A binder for this site on the FDX-ACB domain-containing protein from the Parcubacteria group had to cover exposed hydrophobic side chains while accommodating the charged and polar groups among them. The candidate was a nanobody, and its residues are numbered sequentially here, not by an antibody scheme. All structures and binding outcomes were predicted by computation, not measured.

Target sequence: MTKLVVDIKQEIIAIGCELHIDCVDELIQDGSKYSSLWGANIYPDKKIDFVSLINIRPKENNRSMEIQDEKIKEKVKNIIEKLLF

Starting nanobody: EVQLVESGGGVVQPGGSLRLSCAASGFTSDDDFMYWYRQAAGIERELIAAITRGGATDYVDSVKGRFTISRDNSENTMYLQMNSLRAEDTGLYYCARQDLAELLAGGPMYLIWGQGTLVTVSS

Predicted complex (target, then binder):
């Protein structure tokens, strides 16, 4: 399992962090906004899950570690597949 | 005005346990991430565990299954339960806090730090 964070606005990825927040830090230093950043994981069989503590933002209607907005989940999936697969 | 104060460090034998505390004060926002970092001599400070206000957690592989991060929001205190301690766990342990509302509003990733509490694991 490899942790990554996707900027869905700029369509870029930070990958290989030990915790998702480390990838967030790299992306913010590169000019990303946190509101565009979503955490995910990839597996050796190219399986993707959308689970990270950074996805929890109750005031923006994400109350779980999983991305709850299906449009955001689809954007994250598509960017991962385009850039990494 | 914003302060984090760590306590609970000490000297233990390998296989031993310690519980660290981080007392927080002066914060005006309820939304945050809180973290434990550690620093061995001559090495950069490393993030080892993270917790949300709602209690979701994550850990680096080197401590997963041995360390448990938790928080008591009514006491404004975060904890690190460290079990099965090893010599390589020796170091200065810091708590840190990130205001989530500021981060979502486009602010920088700015951490407020404690002063650290020393953990020594020696035979």
């Amino acid at each position: 399992m490899t942790k990554l964070v996707v900027d869905i606005k700029q369509e870029i990825i930070a990958i290989g962090c030990e915790l998702h927040i480390d990838c967030v830090d790299e992306l913010i230093q590169d000019g990303s906004k946190y509101s565009s950043l979503w955490g995910a994981n990839i597996y050796p069989d190219k399986k993707i899950d959308f689970v990270s503590l950074i996805n929890i933002r109750p005031k923006e209607n994400n109350r779980s570690m999983e991305i709850q907005d299906e449009k955001i989940k689809e954007k994250v999936k598509n960017i991962i597949e385009k850039l990494l697969f | 005005e914003v302060q984090l104060v760590e306590s609970g460090g000490g000297v233990v034998q390998p296989g031993g346990s310690l519980r660290l505390s981080c007392a927080a004060s002066g914060f005006t926002s309820d939304d945050d991430f809180m973290y434990w970092y550690r620093q061995a001599a001559g090495i950069e400070r490393e993030l080892i565990a993270a917790i949300t206000r709602g209690g979701a957690t994550d850990y680096v592989d080197s401590v997963k299954g041995r360390f448990t991060i938790s928080r008591d929001n009514s006491e404004n205190t975060m904890y690190l339960q460290m079990n099965s301690l090893r010599a390589e766990d020796t170091g200065l342990y810091y708590c840190a806090r990130q205001d989530l509302a500021e981060l979502l509003a486009g602010g920088p990733m700015y951490l407020i730090w404690g002063q650290g509490t020393l953990v020594t694991v020696s035979s």

At the start, the binder's CDR3 leucines L100, L103 and L104 gathered around target Y34, while binder M109 covered target I21, V24, D25 and I28. CDR1 touched target I21, CDR2 reached target L19, L53 and M65, and the framework lay against target E18, L19 and I21. Each trial made one mutation in the baseline, the best design up to that point.

## Trial 1: L104Y

Under L104Y, in CDR3, predicted affinity moved downward. Leucine had contacted target Y34, R57 and E60, whereas tyrosine kept only Y34, suggesting that a rigid ring fitted this space less well.

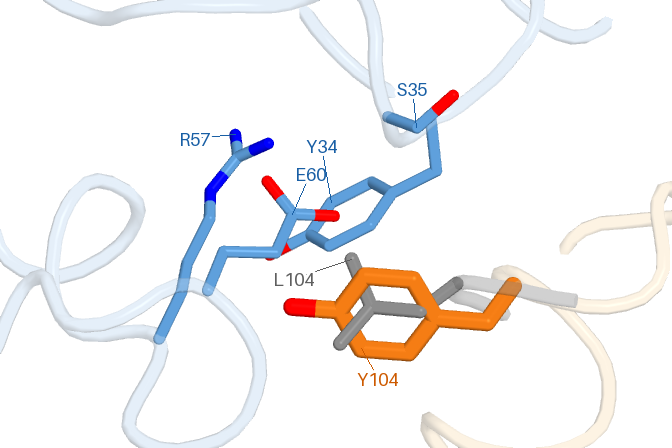
L104Y is shown with the old side chain in gray, the new one in orange, and target Y34, S35, R57 and E60 in blue. Throughout, dashed lines are the polar contacts of just the one model drawn; the text goes by what most predictions agree on, which may be fewer bonds.

## Trial 2: D58E

D58E, in CDR2: essentially no change in predicted binding. Aspartate had rested against target L19. The longer glutamate also reached target H20 and L53, hydrogen bonding to both backbones and to the histidine side chain. These extra contacts brought no clear gain, so the baseline kept aspartate.

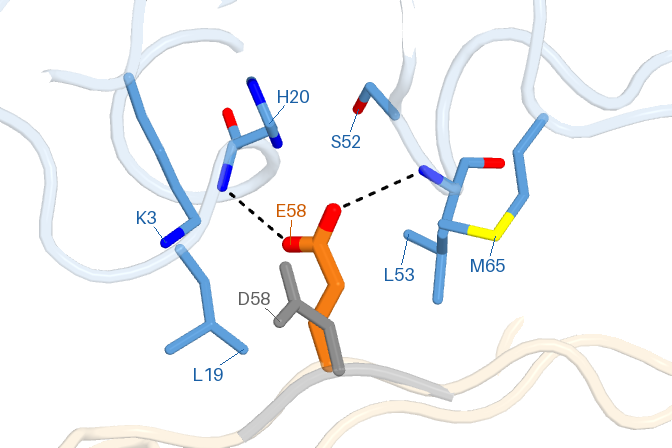
D58E is shown with target L19, H20 and L53.

## Trial 3: D31Y

In terms of predicted binding, D31Y in CDR1 was a step backward. Aspartate had no steady partner, while tyrosine lay against target P58 and K59. The added contacts did not explain the loss.

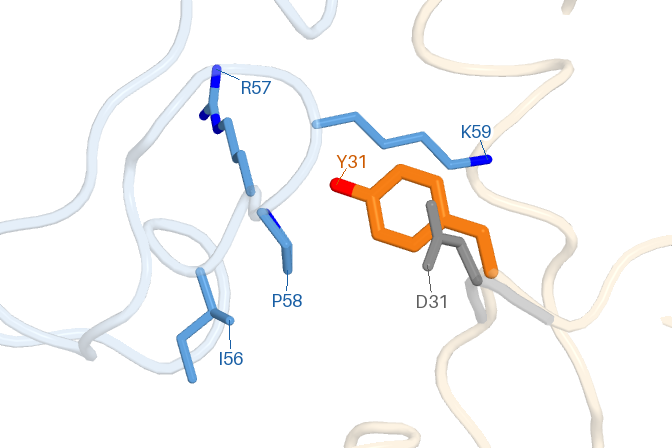
D31Y is shown beside target P58 and K59.

## Trial 4: D58F

Under D58F, computed affinity fell sharply. Aspartate had contacted target L19, but the variant could not be placed reliably on the target. A bulky ring without hydrogen bonding groups may have suited the nearby polar atoms poorly.

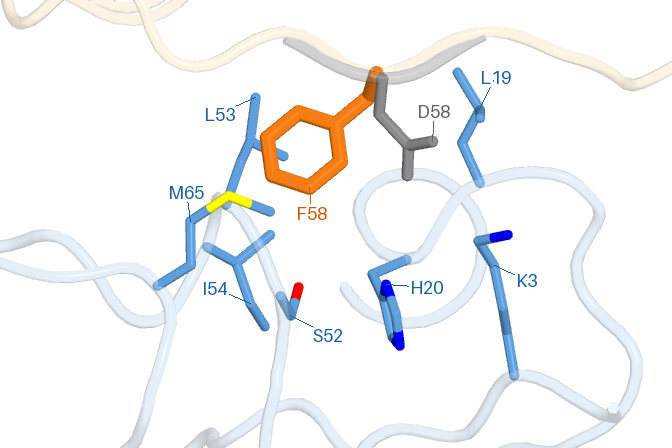
D58F is overlaid on the earlier pose, near target L19, H20 and L53.

## Trial 5: T52S

T52S, in CDR2: a better predicted binder, and the new baseline. Threonine had pressed against target L53, whereas serine only grazed L53 and I56, and binder F33 lost its contact with target I21. Removing a methyl group may have eased crowding, although the contacts alone did not account for the gain.

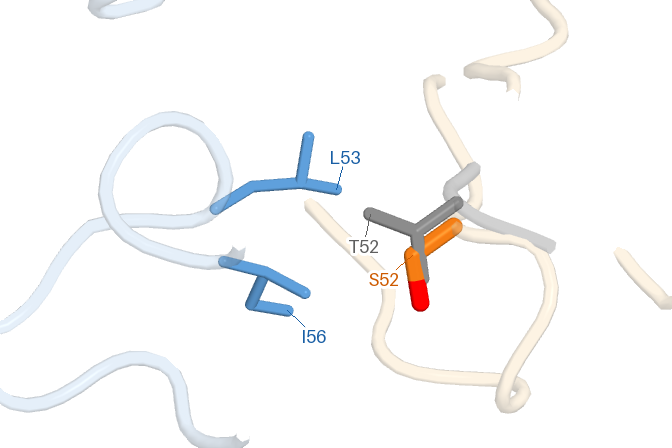
T52S is shown with target L53 and I56.

## Trial 6: D31G

For modelled binding, D31G was a long step backward, and no dependable pose emerged. Aspartate had only brushed target P58 and K59. Since tyrosine had also fared worse, aspartate perhaps helped shape CDR1, a loop that glycine could loosen.

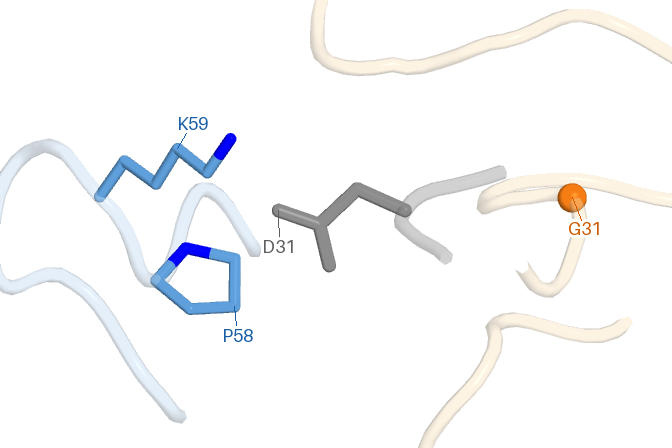
D31G is overlaid on the earlier pose, beside target P58 and K59.

## Trial 7: S52L

Under S52L, expected affinity declined. Leucine replaced serine's light touch on target L53 and I56 with firmer contact on I56. Together with the threonine result, this suggested that the position favored a small side chain.

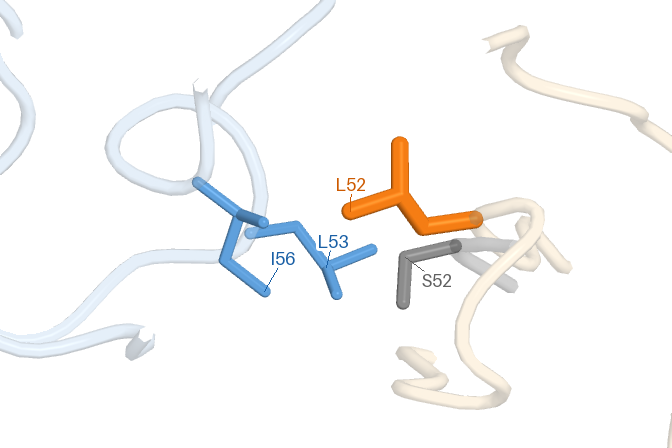
S52L is shown with target L53 and I56.

## Trial 8: D58E

D58E, now alongside binder S52: a better predicted binder, and it was carried forward. Glutamate traded contact with target L19 for packing against target H20 and L53, hydrogen bonding to their backbones and to the side chains of target H20 and S52. Its extra methylene probably brought the carboxylate within reach of these partners. The gain came even though binder E46 moved near the similarly charged target E18. The same mutation had been neutral with binder T52, so its value depended on the surrounding sequence.

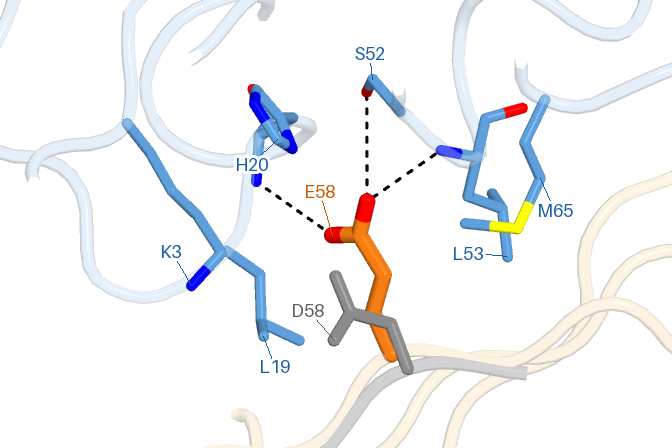
D58E is shown with target L19, H20, S52 and L53.

## Trial 9: I51M

In terms of computed binding, I51M in CDR2 was a major setback. Isoleucine had scarcely touched target L53, and the variant gave no trustworthy pose. The branched side chain may have supported the binder's own structure in a way that flexible methionine could not.

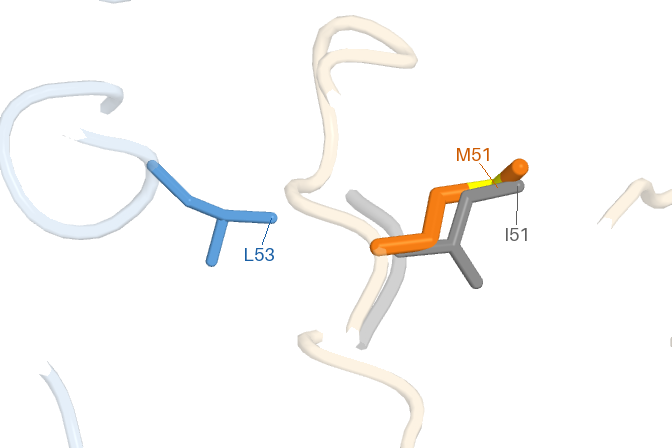
I51M is overlaid on the earlier pose, near target L53.

## Trial 10: E58M

Under E58M, predicted affinity dropped steeply, and the binding geometry became uncertain. Methionine offered similar reach but no carboxylate to reproduce glutamate's hydrogen bonds with target H20 and L53. Length alone was apparently insufficient.

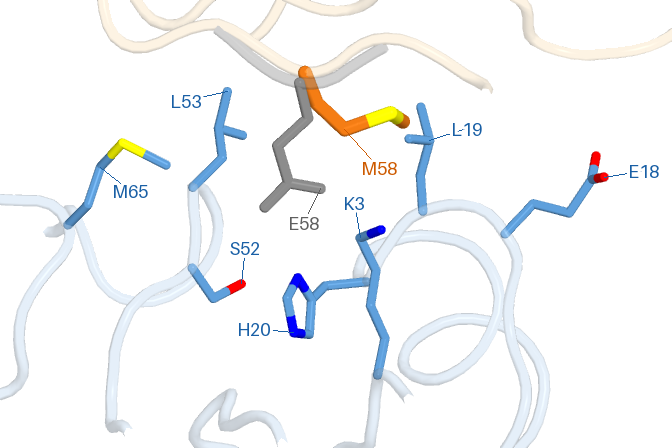
E58M is overlaid on the earlier pose, near target H20, S52 and L53.

## Trial 11: L103W

L103W, in CDR3: a far worse predicted binder. Leucine had contacted target Y34, and tryptophan added target I21, V24 and I28. Binder M109 already covered that patch in the starting design, so the large ring may have crowded its neighbor.

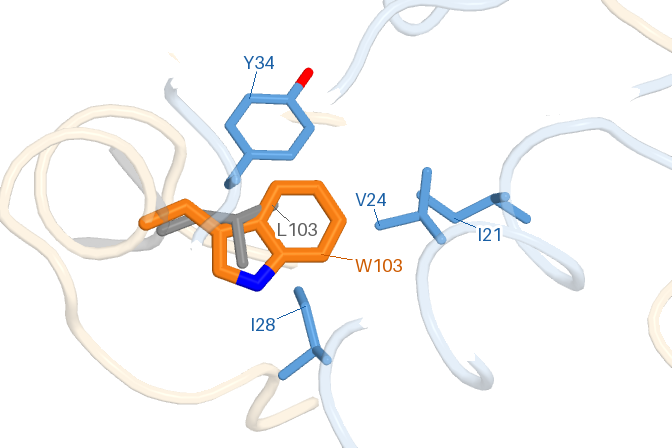
L103W is shown with target I21, V24, I28 and Y34.

## Trial 12: T57W

For predicted binding, T57W in CDR2 was an improvement, and it joined the baseline. Both threonine and tryptophan made only glancing contact with target L53 and M65, which left the gain unexplained.

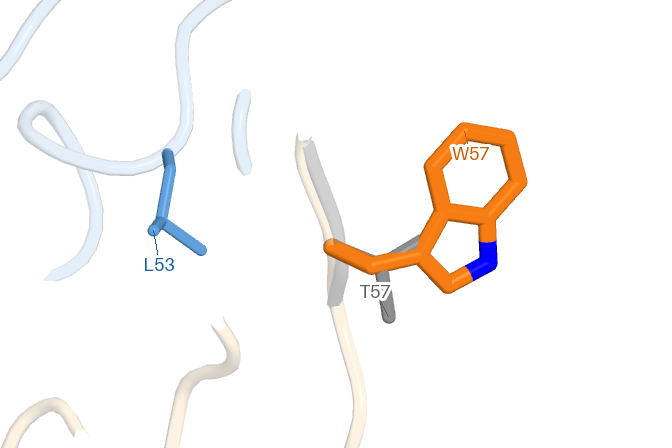
T57W is shown beside target L53.

## Trial 13: E58D

Under E58D, modelled affinity moved downward. Aspartate formed a salt bridge with target K3 and touched target L19, but gave up the hydrogen bonds and packing with target H20 and L53. That network seemed to be worth more than the new charge pair.

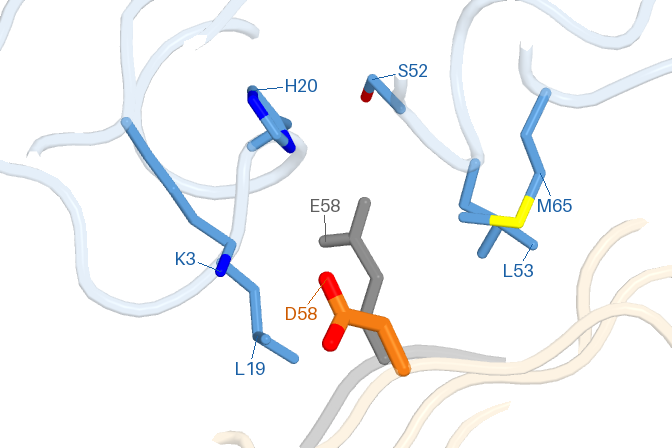
E58D is shown with target K3, L19, H20 and L53.

## Trial 14: L103F

L103F: a much weaker binder in the prediction. Phenylalanine kept leucine's contact with target Y34 and added V24 and I28, the very residues that binder M109 lost. Elsewhere, binder E58 gained contact with target L19. As with tryptophan, an aromatic ring appeared to intrude on the methionine's patch.

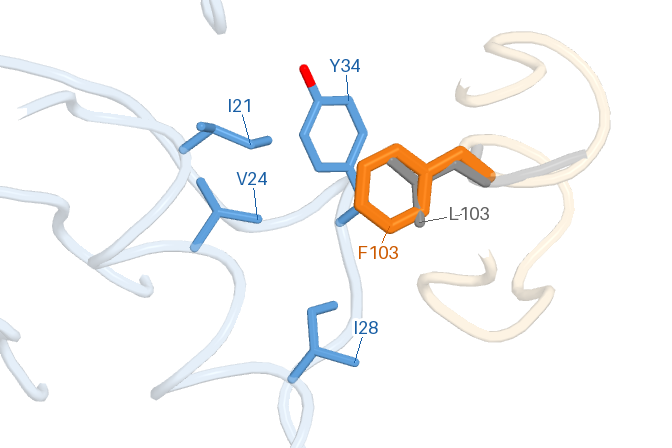
L103F is shown with target V24, I28 and Y34.

## Trial 15: S52L

In terms of expected binding, S52L, now alongside binder W57 and E58, was a large step backward. Leucine again settled against target I56, where serine had only skimmed L53 and I56. The repeated loss supported the idea that room here was limited.

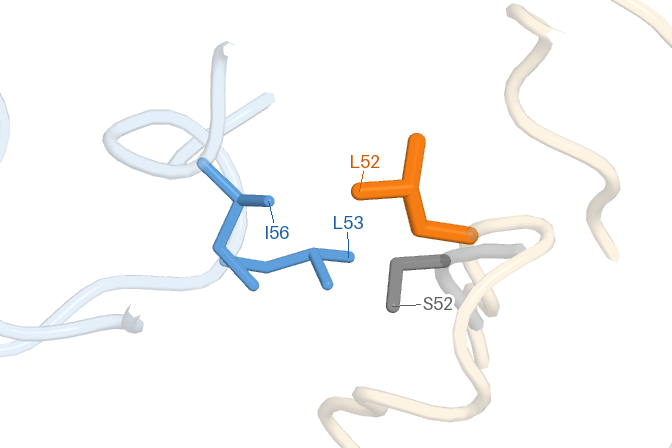
S52L is shown beside target L53 and I56.

## Trial 16: A56V

Under A56V, in CDR2, predicted affinity fell a long way. Valine kept alanine's contact with target M65 and added target I56. However, binder F33 lost target I54, and binder E58 lost its packing and backbone hydrogen bond with target H20. The added bulk probably pushed these contacts apart.

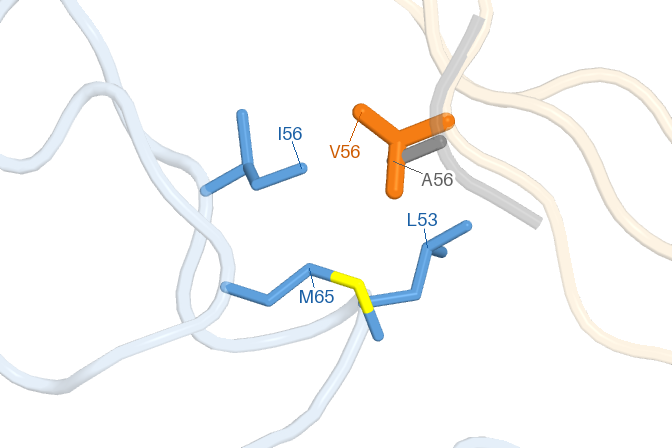
A56V is shown with target L53, I56 and M65.

## Trial 17: L104D

L104D: a far poorer binder by computation. Leucine had contacted target Y34 and R57, but aspartate held only Y34 and formed no salt bridge with the arginine. Binder F33 meanwhile regained target I21. Tyrosine had also lost target R57, suggesting that leucine's nonpolar shape was what spanned the gap.

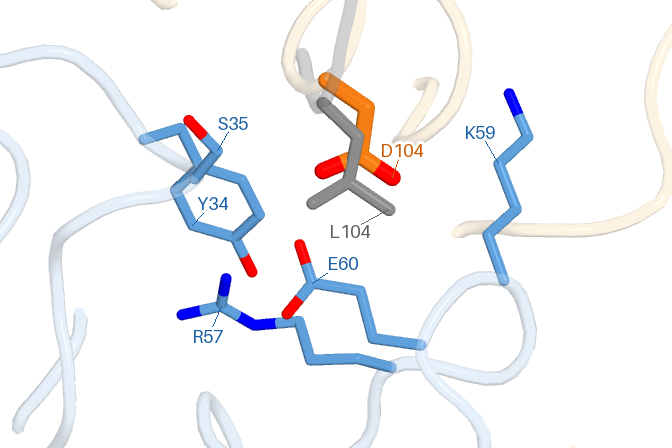
L104D is shown with target Y34, R57 and E60.

## Trial 18: E58S

For predicted binding, E58S was a severe setback, leaving no reliable pose. Serine could form hydrogen bonds, but it was uncharged and probably too short to replace glutamate's links to target H20 and L53.

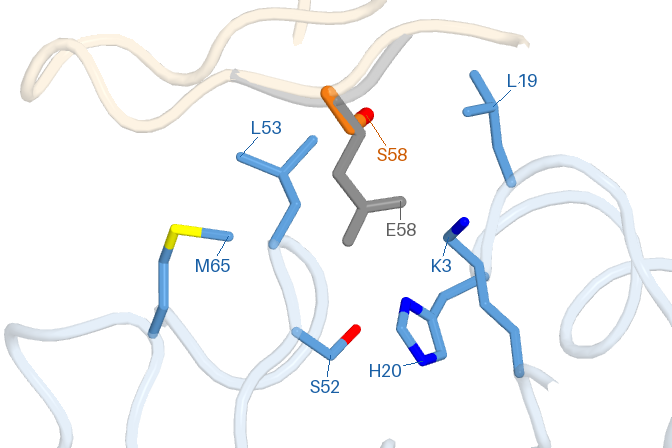
E58S is overlaid on the earlier pose, near target H20, S52 and L53.

## The resulting design

The best design carried T52S, T57W and D58E. It was predicted to bind far better than the starting nanobody, and its interface was modelled with confidence.

Final sequence: EVQLVESGGGVVQPGGSLRLSCAASGFTSDDDFMYWYRQAAGIERELIAAISRGGAWEYVDSVKGRFTISRDNSENTMYLQMNSLRAEDTGLYYCARQDLAELLAGGPMYLIWGQGTLVTVSS

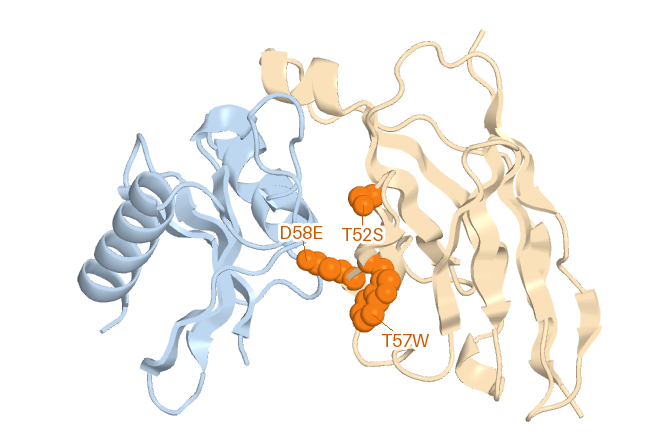
The final complex is shown with the target in pale blue, the binder in pale orange, and the side chains changed by T52S, T57W and D58E as orange spheres.

The predictions favored glutamate at binder position 58, with the reach and chemistry to hydrogen bond to target H20 and the backbone of target L53. Nearby in CDR2, they preferred small residues, serine at 52 and alanine at 56. They also favored binder D31, I51 and W57, although target contacts did little to explain why.

In the models, much of the remaining interface was hydrophobic. Binder L100, L103 and L104 met target Y34, with L104 extending to target R57, while binder M109 covered target I21, V24, D25 and I28. Binder F33 lay against target L53 and I54, binder Y35 against target I21, and binder L47 and V60 against target L19. Of these positions, only 103 and 104 were varied, and both favored leucine.

The predictions argued against added bulk at binder positions 52 and 56, aromatic rings at 103, tyrosine or aspartate at 104, and shorter or nonpolar replacements for glutamate at 58. Overall, they favored side chains that fitted without disturbing their neighbors over those that merely touched more of the target.